The target is a translation elongation factor-like protein from unclassified Candidatus Omnitrophota.

Target sequence: MQGEPVGVVTHYFSKPKVAVVKIKKGKIEIGDTLGFHGHTTNFKQKIDSLEIDHKAVETASKGREVGLQVKARVRPHDVVYKI

Starting nanobody, numbered sequentially along the chain: QVQLQESGGGLVQPGSSLRLSCAASGFTFDHYSMHWVRQAPGKGPEWVSIISDDGSTKNYATSVKGRFSISRDNPSKTLYLQMNSLRPEDSAVYYCARGFSFTFRGELYIAIEGYRGQGTQVTVSS

Structure prediction before any mutation:
């Protein structure tokens, strides 16, 4: 997976296809392309929405958990890369 | 390390009120939504309520809506649950927990971290 690791998946809600990502380094912003990589996970996706606790946000920094809609299933501990 | 300590439980009669507290340490409290979860003997955990990181969004399980009120004081890193009109079915050990939630198409989705404290016992008996 190309890019810098920015965080890890902590939870996945299958019905709405929402991943929860804990940001461990840097930040995630709307318009970023993120890669998701794990044992059963390998895809990348441009991010067009971010939520913190029911609020849409434009950016989220280290230490925050964010929700974002993903096109494929992810699993806890999958690594998130900023490409 | 993350620490959560619940208090304020007790033995009360039906119709009584109690206020639970949860003291938090070891993490940036105002970065997380907080939840109350309860567990009665022989039952699985039941989600009770959530409050968003800044306190602006609150949600409740149907079984407690209108009777319970969640709040937080971020400067003191403390979460609260005001429980009014208590019923015998509210008897449980109450835990606070960190987590995440959102609403999608009118449905509330909740992810709750594992419990960190001992909980506080609430017993409602005549």

All structures and binding effects described here are computed, not measured.

## Variant 1: Thr57Phe

Binder Thr57, in CDR2, rests against target His54. With Thr57Phe, the nanobody is predicted to bind more strongly, and this variant becomes the current lead. Phe57 keeps the contact, and binder Ser101 gains a backbone hydrogen bond to the same histidine. An aromatic ring probably covers the imidazole better than threonine does.

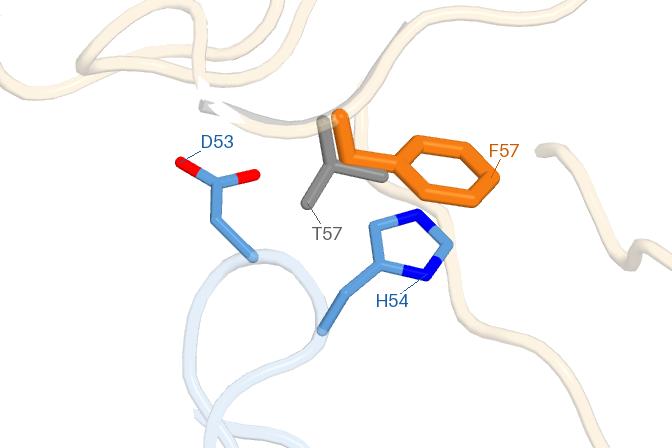
Thr57Phe beside target Asp53 and His54, with the old side chain gray, the new one orange and target residues blue. Dashes in these pictures mark polar contacts in a single prediction; the description keeps to bonds found in a majority of the models.

## Variant 2: Ser56Lys and Phe57Thr

In CDR2, Ser56 grazes target Lys55 and Phe57 lies against target His54. For predicted binding, Ser56Lys with Phe57Thr is detrimental. Lys56 finds no stable partner, Thr57 hardly reaches the histidine, and binder Ser101 loses its backbone hydrogen bond. Undoing the earlier gain may suffice to explain this, leaving the lysine's effect unclear.

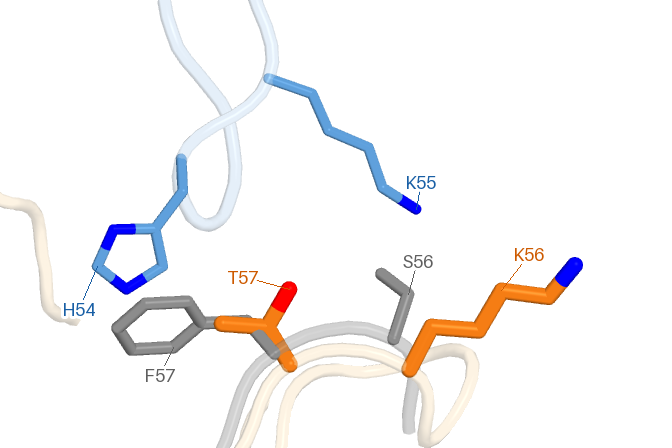
Ser56Lys and Phe57Thr with target His54 and Lys55.

## Variant 3: Asp53Gly and Ala111Val

Binder Asp53, in CDR2, forms a salt bridge with target Arg64 and a backbone hydrogen bond with target Asp53, whose like charge lies close. Ala111, in CDR3, touches target His11 and Phe13. Predicted affinity goes up with Asp53Gly and Ala111Val, and both are carried forward.

Gly53 keeps the backbone bond while shedding the salt bridge and the opposing carboxylate, and binder Asp54 now meets target Asp53. Val111 retains alanine's partners. Reduced repulsion or fuller hydrophobic packing could explain the gain, but this variant cannot separate them.

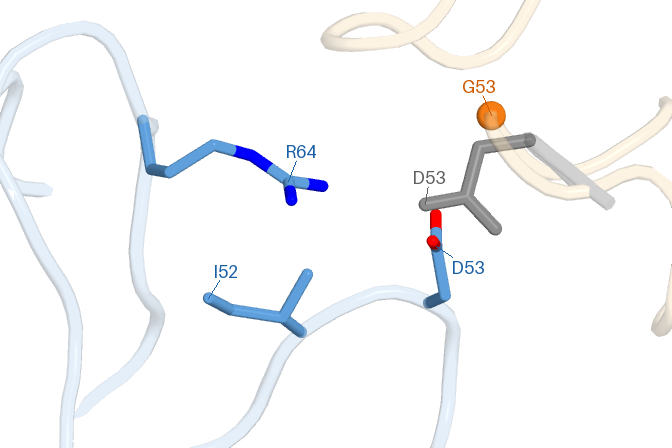
Asp53Gly with target Ile52, Asp53 and Arg64.

## Variant 4: Asp54Lys

Asp54, in CDR2, sits against target Asp53 and forms a salt bridge with target Lys55. As a variant of the current lead, Asp54Lys is a weaker predicted binder. The lysine still contacts target Asp53, but the salt bridge disappears, as does a backbone bond between binder Thr103 and target His54. Attraction to the target's lysine apparently outweighs repulsion from its aspartate.

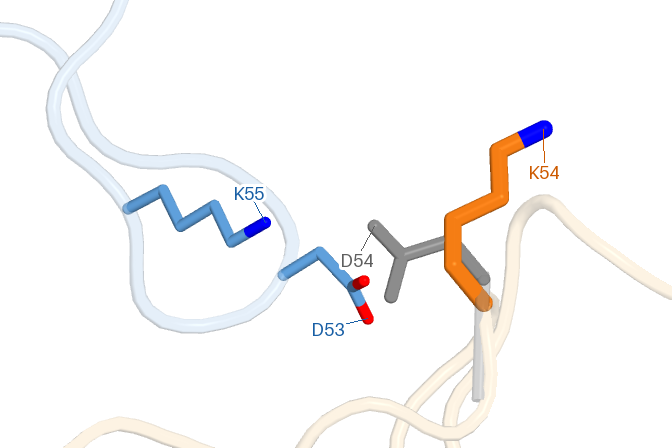
Asp54Lys with target Asp53 and Lys55.

## Variant 5: Thr103Gln

Thr103, in CDR3, hydrogen-bonds to target His54 through both backbone and side chain. When Thr103Gln is tried, modelled binding drops. Glutamine only brushes the histidine, and binder Ser52 and Asp54 lose their packing against target Asp53. The longer side chain probably cannot place its polar group where threonine holds its hydroxyl.

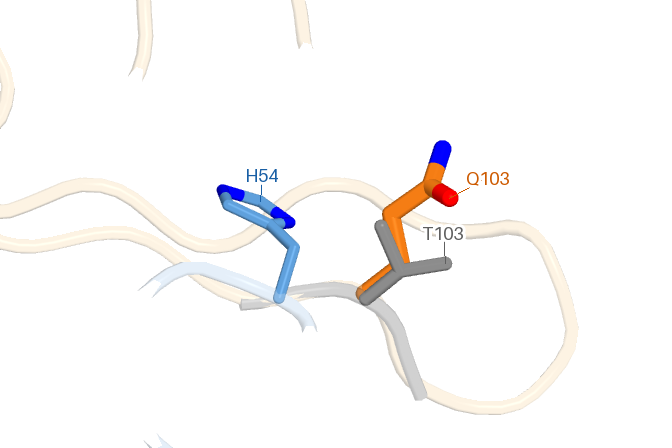
Thr103Gln with target His54.

## Variant 6: Ser101Thr

Ser101, also in CDR3, makes backbone and side-chain hydrogen bonds to target His54. With Ser101Thr, the nanobody is expected to bind much less strongly. Threonine loses these bonds, and binder Asp54 comes away from target Asp53. Since the hydroxyl is retained, the likely cause is an added methyl group in a space that fits serine closely.

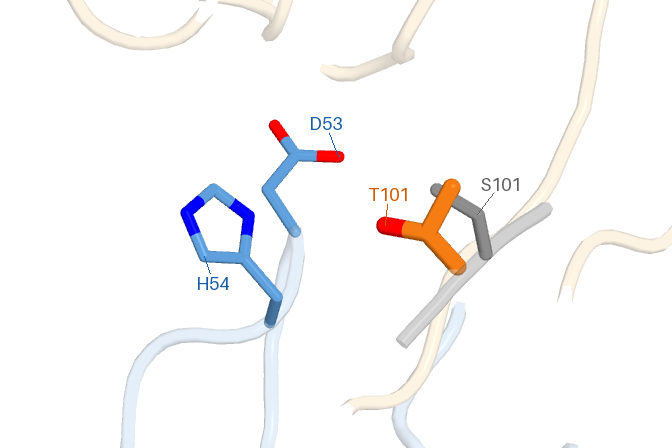
Ser101Thr with target Asp53 and His54.

## Variant 7: Ser52Asp

Ser52, in CDR2, is tucked against target Asp53. For predicted binding, Ser52Asp is strongly detrimental. The new aspartate makes only marginal contact with target Asp53 and His54, and binder Asp54 loses its hold on the former. A larger, negative side chain facing a target carboxylate plausibly pushes the loops apart.

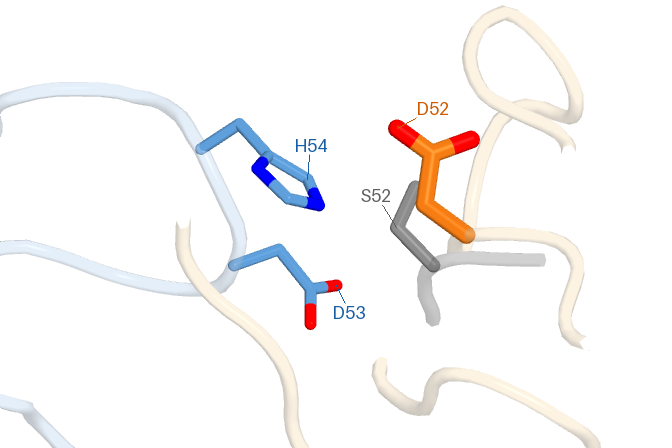
Ser52Asp with target Asp53 and His54.

## Variant 8: Gly53Pro and Tyr109His

Gly53, in CDR2, has a backbone hydrogen bond to target Asp53, while Tyr109, in CDR3, covers target Phe13 and Pro16. Predicted affinity falls sharply with Gly53Pro and Tyr109His. No reliable bound arrangement emerges, so contacts cannot explain the loss. Proline may distort CDR2, histidine may cover the hydrophobic patch poorly, or both.

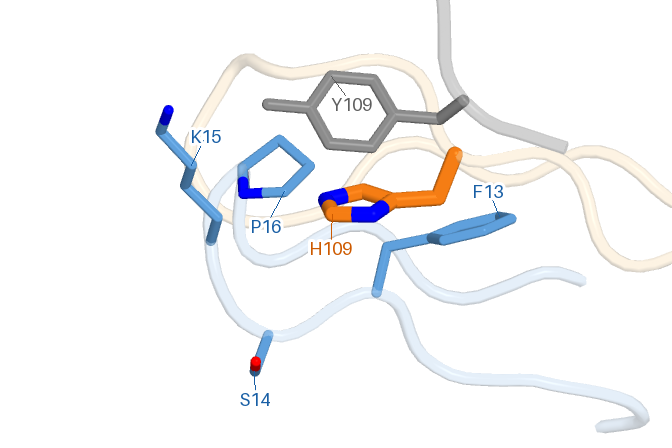
Tyr109His, overlaid on the current lead's pose, with target Phe13, Ser14, Lys15 and Pro16.

## Variant 9: Gly53Asp

Binder Gly53 engages target Asp53 through a backbone hydrogen bond alone. Gly53Asp, which restores the starting residue while keeping Val111, is a far weaker predicted binder than the current lead. The salt bridge to target Arg64 returns, but the aspartate again crowds target Asp53, and binder Asp54 loses its contacts there. This isolates a benefit of glycine and suggests that repulsion or crowding costs more than the salt bridge provides.

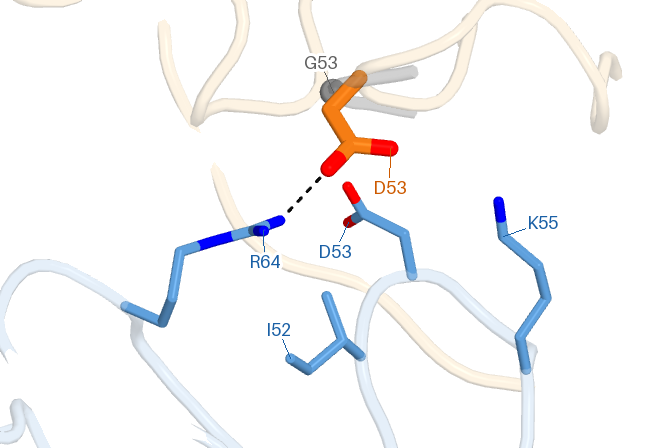
Gly53Asp with target Ile52, Asp53, Lys55 and Arg64.

## Variant 10: His31Tyr

His31, in CDR1, hydrogen-bonds to the backbone of target Gly63 and leans on target Arg64. When His31Tyr is tried, modelled binding rises, and this variant becomes the current lead. Tyrosine gives up the hydrogen bond but lies across both residues, while binder Ser56 gains a hydrogen bond to target Lys55. The broader ring probably offers more useful packing surface.

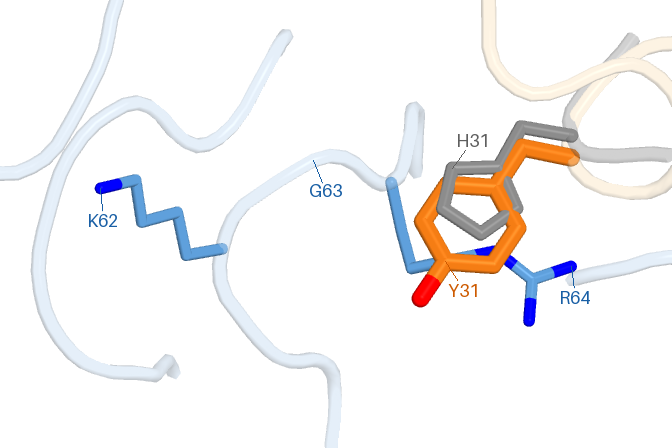
His31Tyr with target Lys62, Gly63 and Arg64.

## Variant 11: Val111Pro

Val111, in CDR3, contacts the target strand residues His11 and Phe13. With Val111Pro, the nanobody is predicted to bind much less strongly. Its placement on the target is too uncertain to assign contacts. Proline restricts the backbone and removes an amide hydrogen, which may disrupt the shape of CDR3.

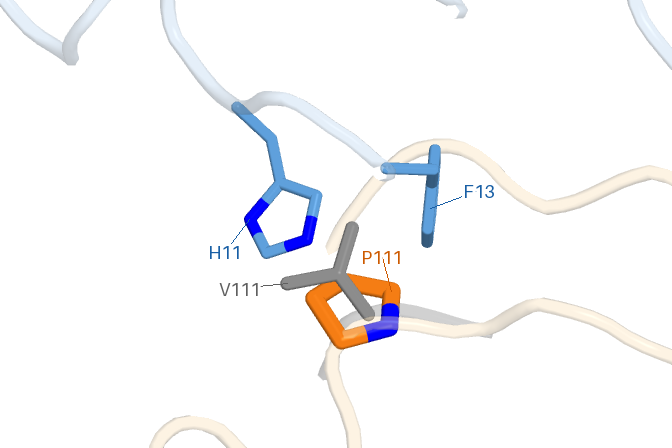
Val111Pro with target His11 and Phe13.

## Variant 12: Tyr31Asp

Tyr31, in CDR1, spans target Gly63 and Arg64. For computed binding, Tyr31Asp is highly detrimental. Aspartate touches the arginine and makes a backbone hydrogen bond with it, but forms no salt bridge. Packing on target Gly63 is lost, along with the hydrogen bond from binder Tyr32 to target Lys22. Ring surface seems to matter more here than complementary charge.

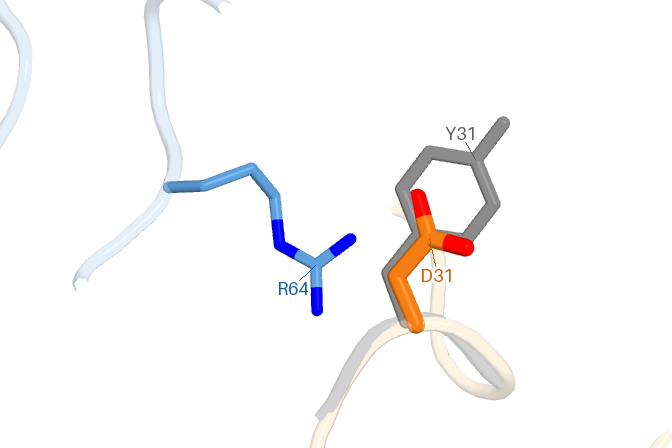
Tyr31Asp with target Arg64, the previous binder overlaid on the new pose.

## Variant 13: Phe57Tyr

Phe57, in CDR2, packs against target His54. Predicted affinity for Phe57Tyr stays about the same, and the current lead keeps phenylalanine. Tyrosine makes the same contact and its hydroxyl adds no new one, which suggests that the ring is the useful feature.

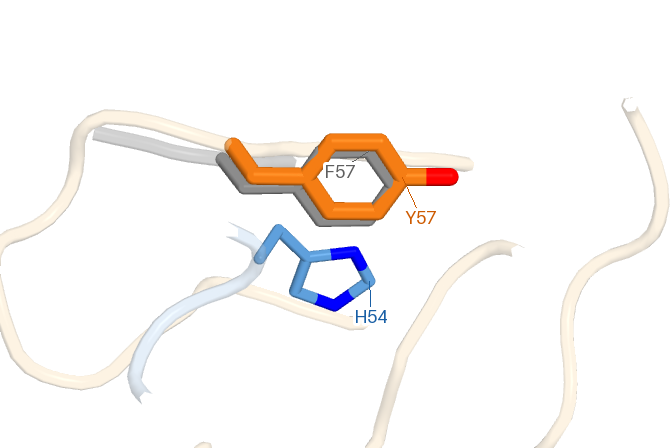
Phe57Tyr with target His54.

## Variant 14: Asp54Gln

Binder Asp54 pairs with target Lys55 while lying beside target Asp53. As a variant of the current lead, Asp54Gln is a weaker predicted binder. Glutamine contacts target Asp53 without charge repulsion, but both the salt bridge and binder Ser56's hydrogen bond to target Lys55 are lost. Together with Asp54Lys, this points to a preference for negative charge here.

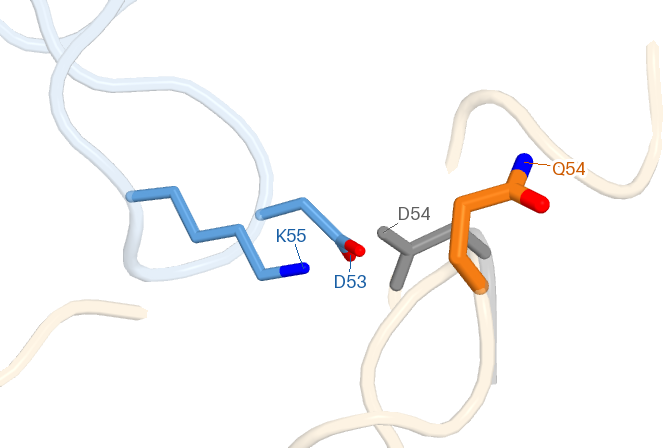
Asp54Gln with target Asp53 and Lys55.

## Variant 15: Ile110Asp

Ile110, in CDR3, only skims target Phe13. When Ile110Asp is tried, modelled binding drops. Aspartate is equally peripheral, so direct contact does not explain the result. Binder Ser56 loses its hydrogen bond to target Lys55, and binder Ser101 its backbone bond to target His54, suggesting an indirect effect on loop positioning.

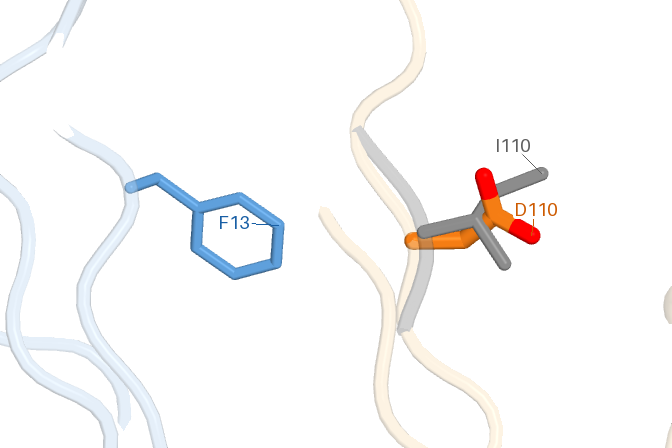
Ile110Asp with target Phe13.

## Variant 16: Ser101Leu

Binder Ser101 holds target His54 through its backbone and hydroxyl. With Ser101Leu, the nanobody is expected to bind far less strongly. Leucine packs against target Asp53 and His54 and bonds backbone to backbone with the latter, but the histidine loses its bonds to the side chains of binder residues 101 and 103. Binder Phe102 also trades target Pro16 for Glu51. As with threonine, extra bulk appears to displace the loop.

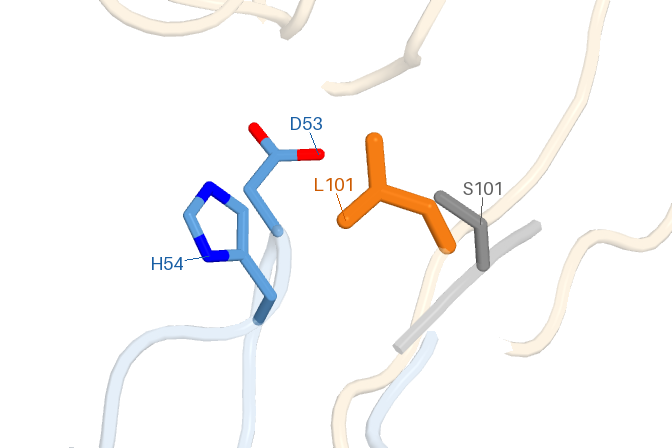
Ser101Leu with target Asp53 and His54.

## Variant 17: Thr103Asn

In the current lead, Thr103 hydrogen-bonds to target His54. For predicted binding, Thr103Asn is strongly detrimental. Asparagine instead makes a backbone hydrogen bond to target Glu51, and CDR2 loses contacts with target Asp53 and Lys55. Neither amide tried here preserves the histidine bond, which suggests that threonine's geometry matters more than polarity alone.

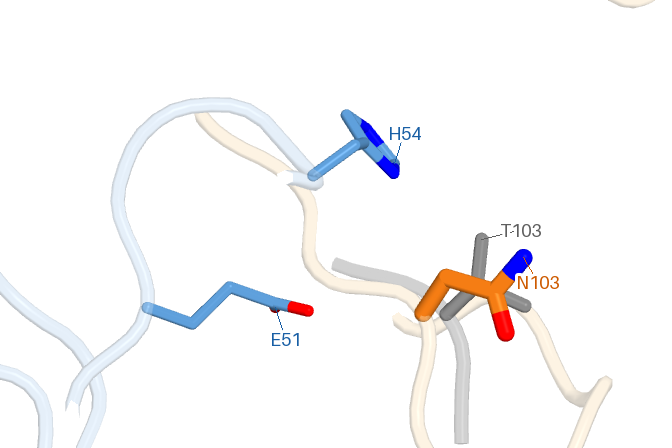
Thr103Asn with target Glu51 and His54.

## Final design and target preferences

The best design is variant 10, which carries His31Tyr, Asp53Gly, Thr57Phe and Ala111Val. It is predicted to bind far more strongly than the starting nanobody, and its interface is modelled with moderate confidence.

Final sequence: QVQLQESGGGLVQPGSSLRLSCAASGFTFDYYSMHWVRQAPGKGPEWVSIISGDGSFKNYATSVKGRFSISRDNPSKTLYLQMNSLRPEDSAVYYCARGFSFTFRGELYIVIEGYRGQGTQVTVSS

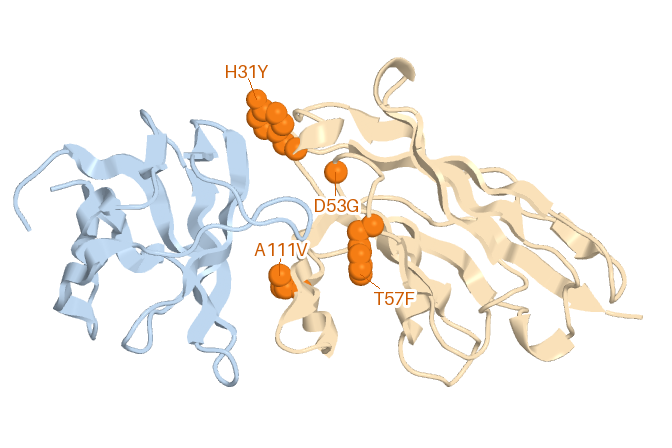
The final complex, with the target pale blue, the binder pale orange and the side chains that differ from the start as orange spheres.

The predictions favor a close fit around the target loop containing Asp53, His54 and Lys55. On the binder, Ser101 and Thr103 supply compact hydroxyl side chains for the histidine, and either phenylalanine or tyrosine at 57 packs against it. Charge placement in CDR2 is specific: aspartate is favored at 54, where it reaches target Lys55, whereas serine at 52 and glycine at 53 are much preferred to aspartate. In CDR1, tyrosine is favored at 31, over target Gly63 and Arg64.

CDR3 supplies most of the modelled hydrophobic contact. Its Phe102, Phe104, Tyr109 and Val111 together cover target His11, Phe13, Pro16 and Val18, while binder Phe100 lies on target Val20 and Glu65 to Gly67. Binder Tyr32 and Glu107 add polar links to target Lys22 and Lys15, respectively. These roles rest mainly on the modelled structure, and no variant isolates an advantage of valine over alanine at 111.

The predictions disfavor added bulk at binder position 101, amides at 103, loss of the negative charge at 54, proline at 111, and aspartate at 31, 52, 53 or 110.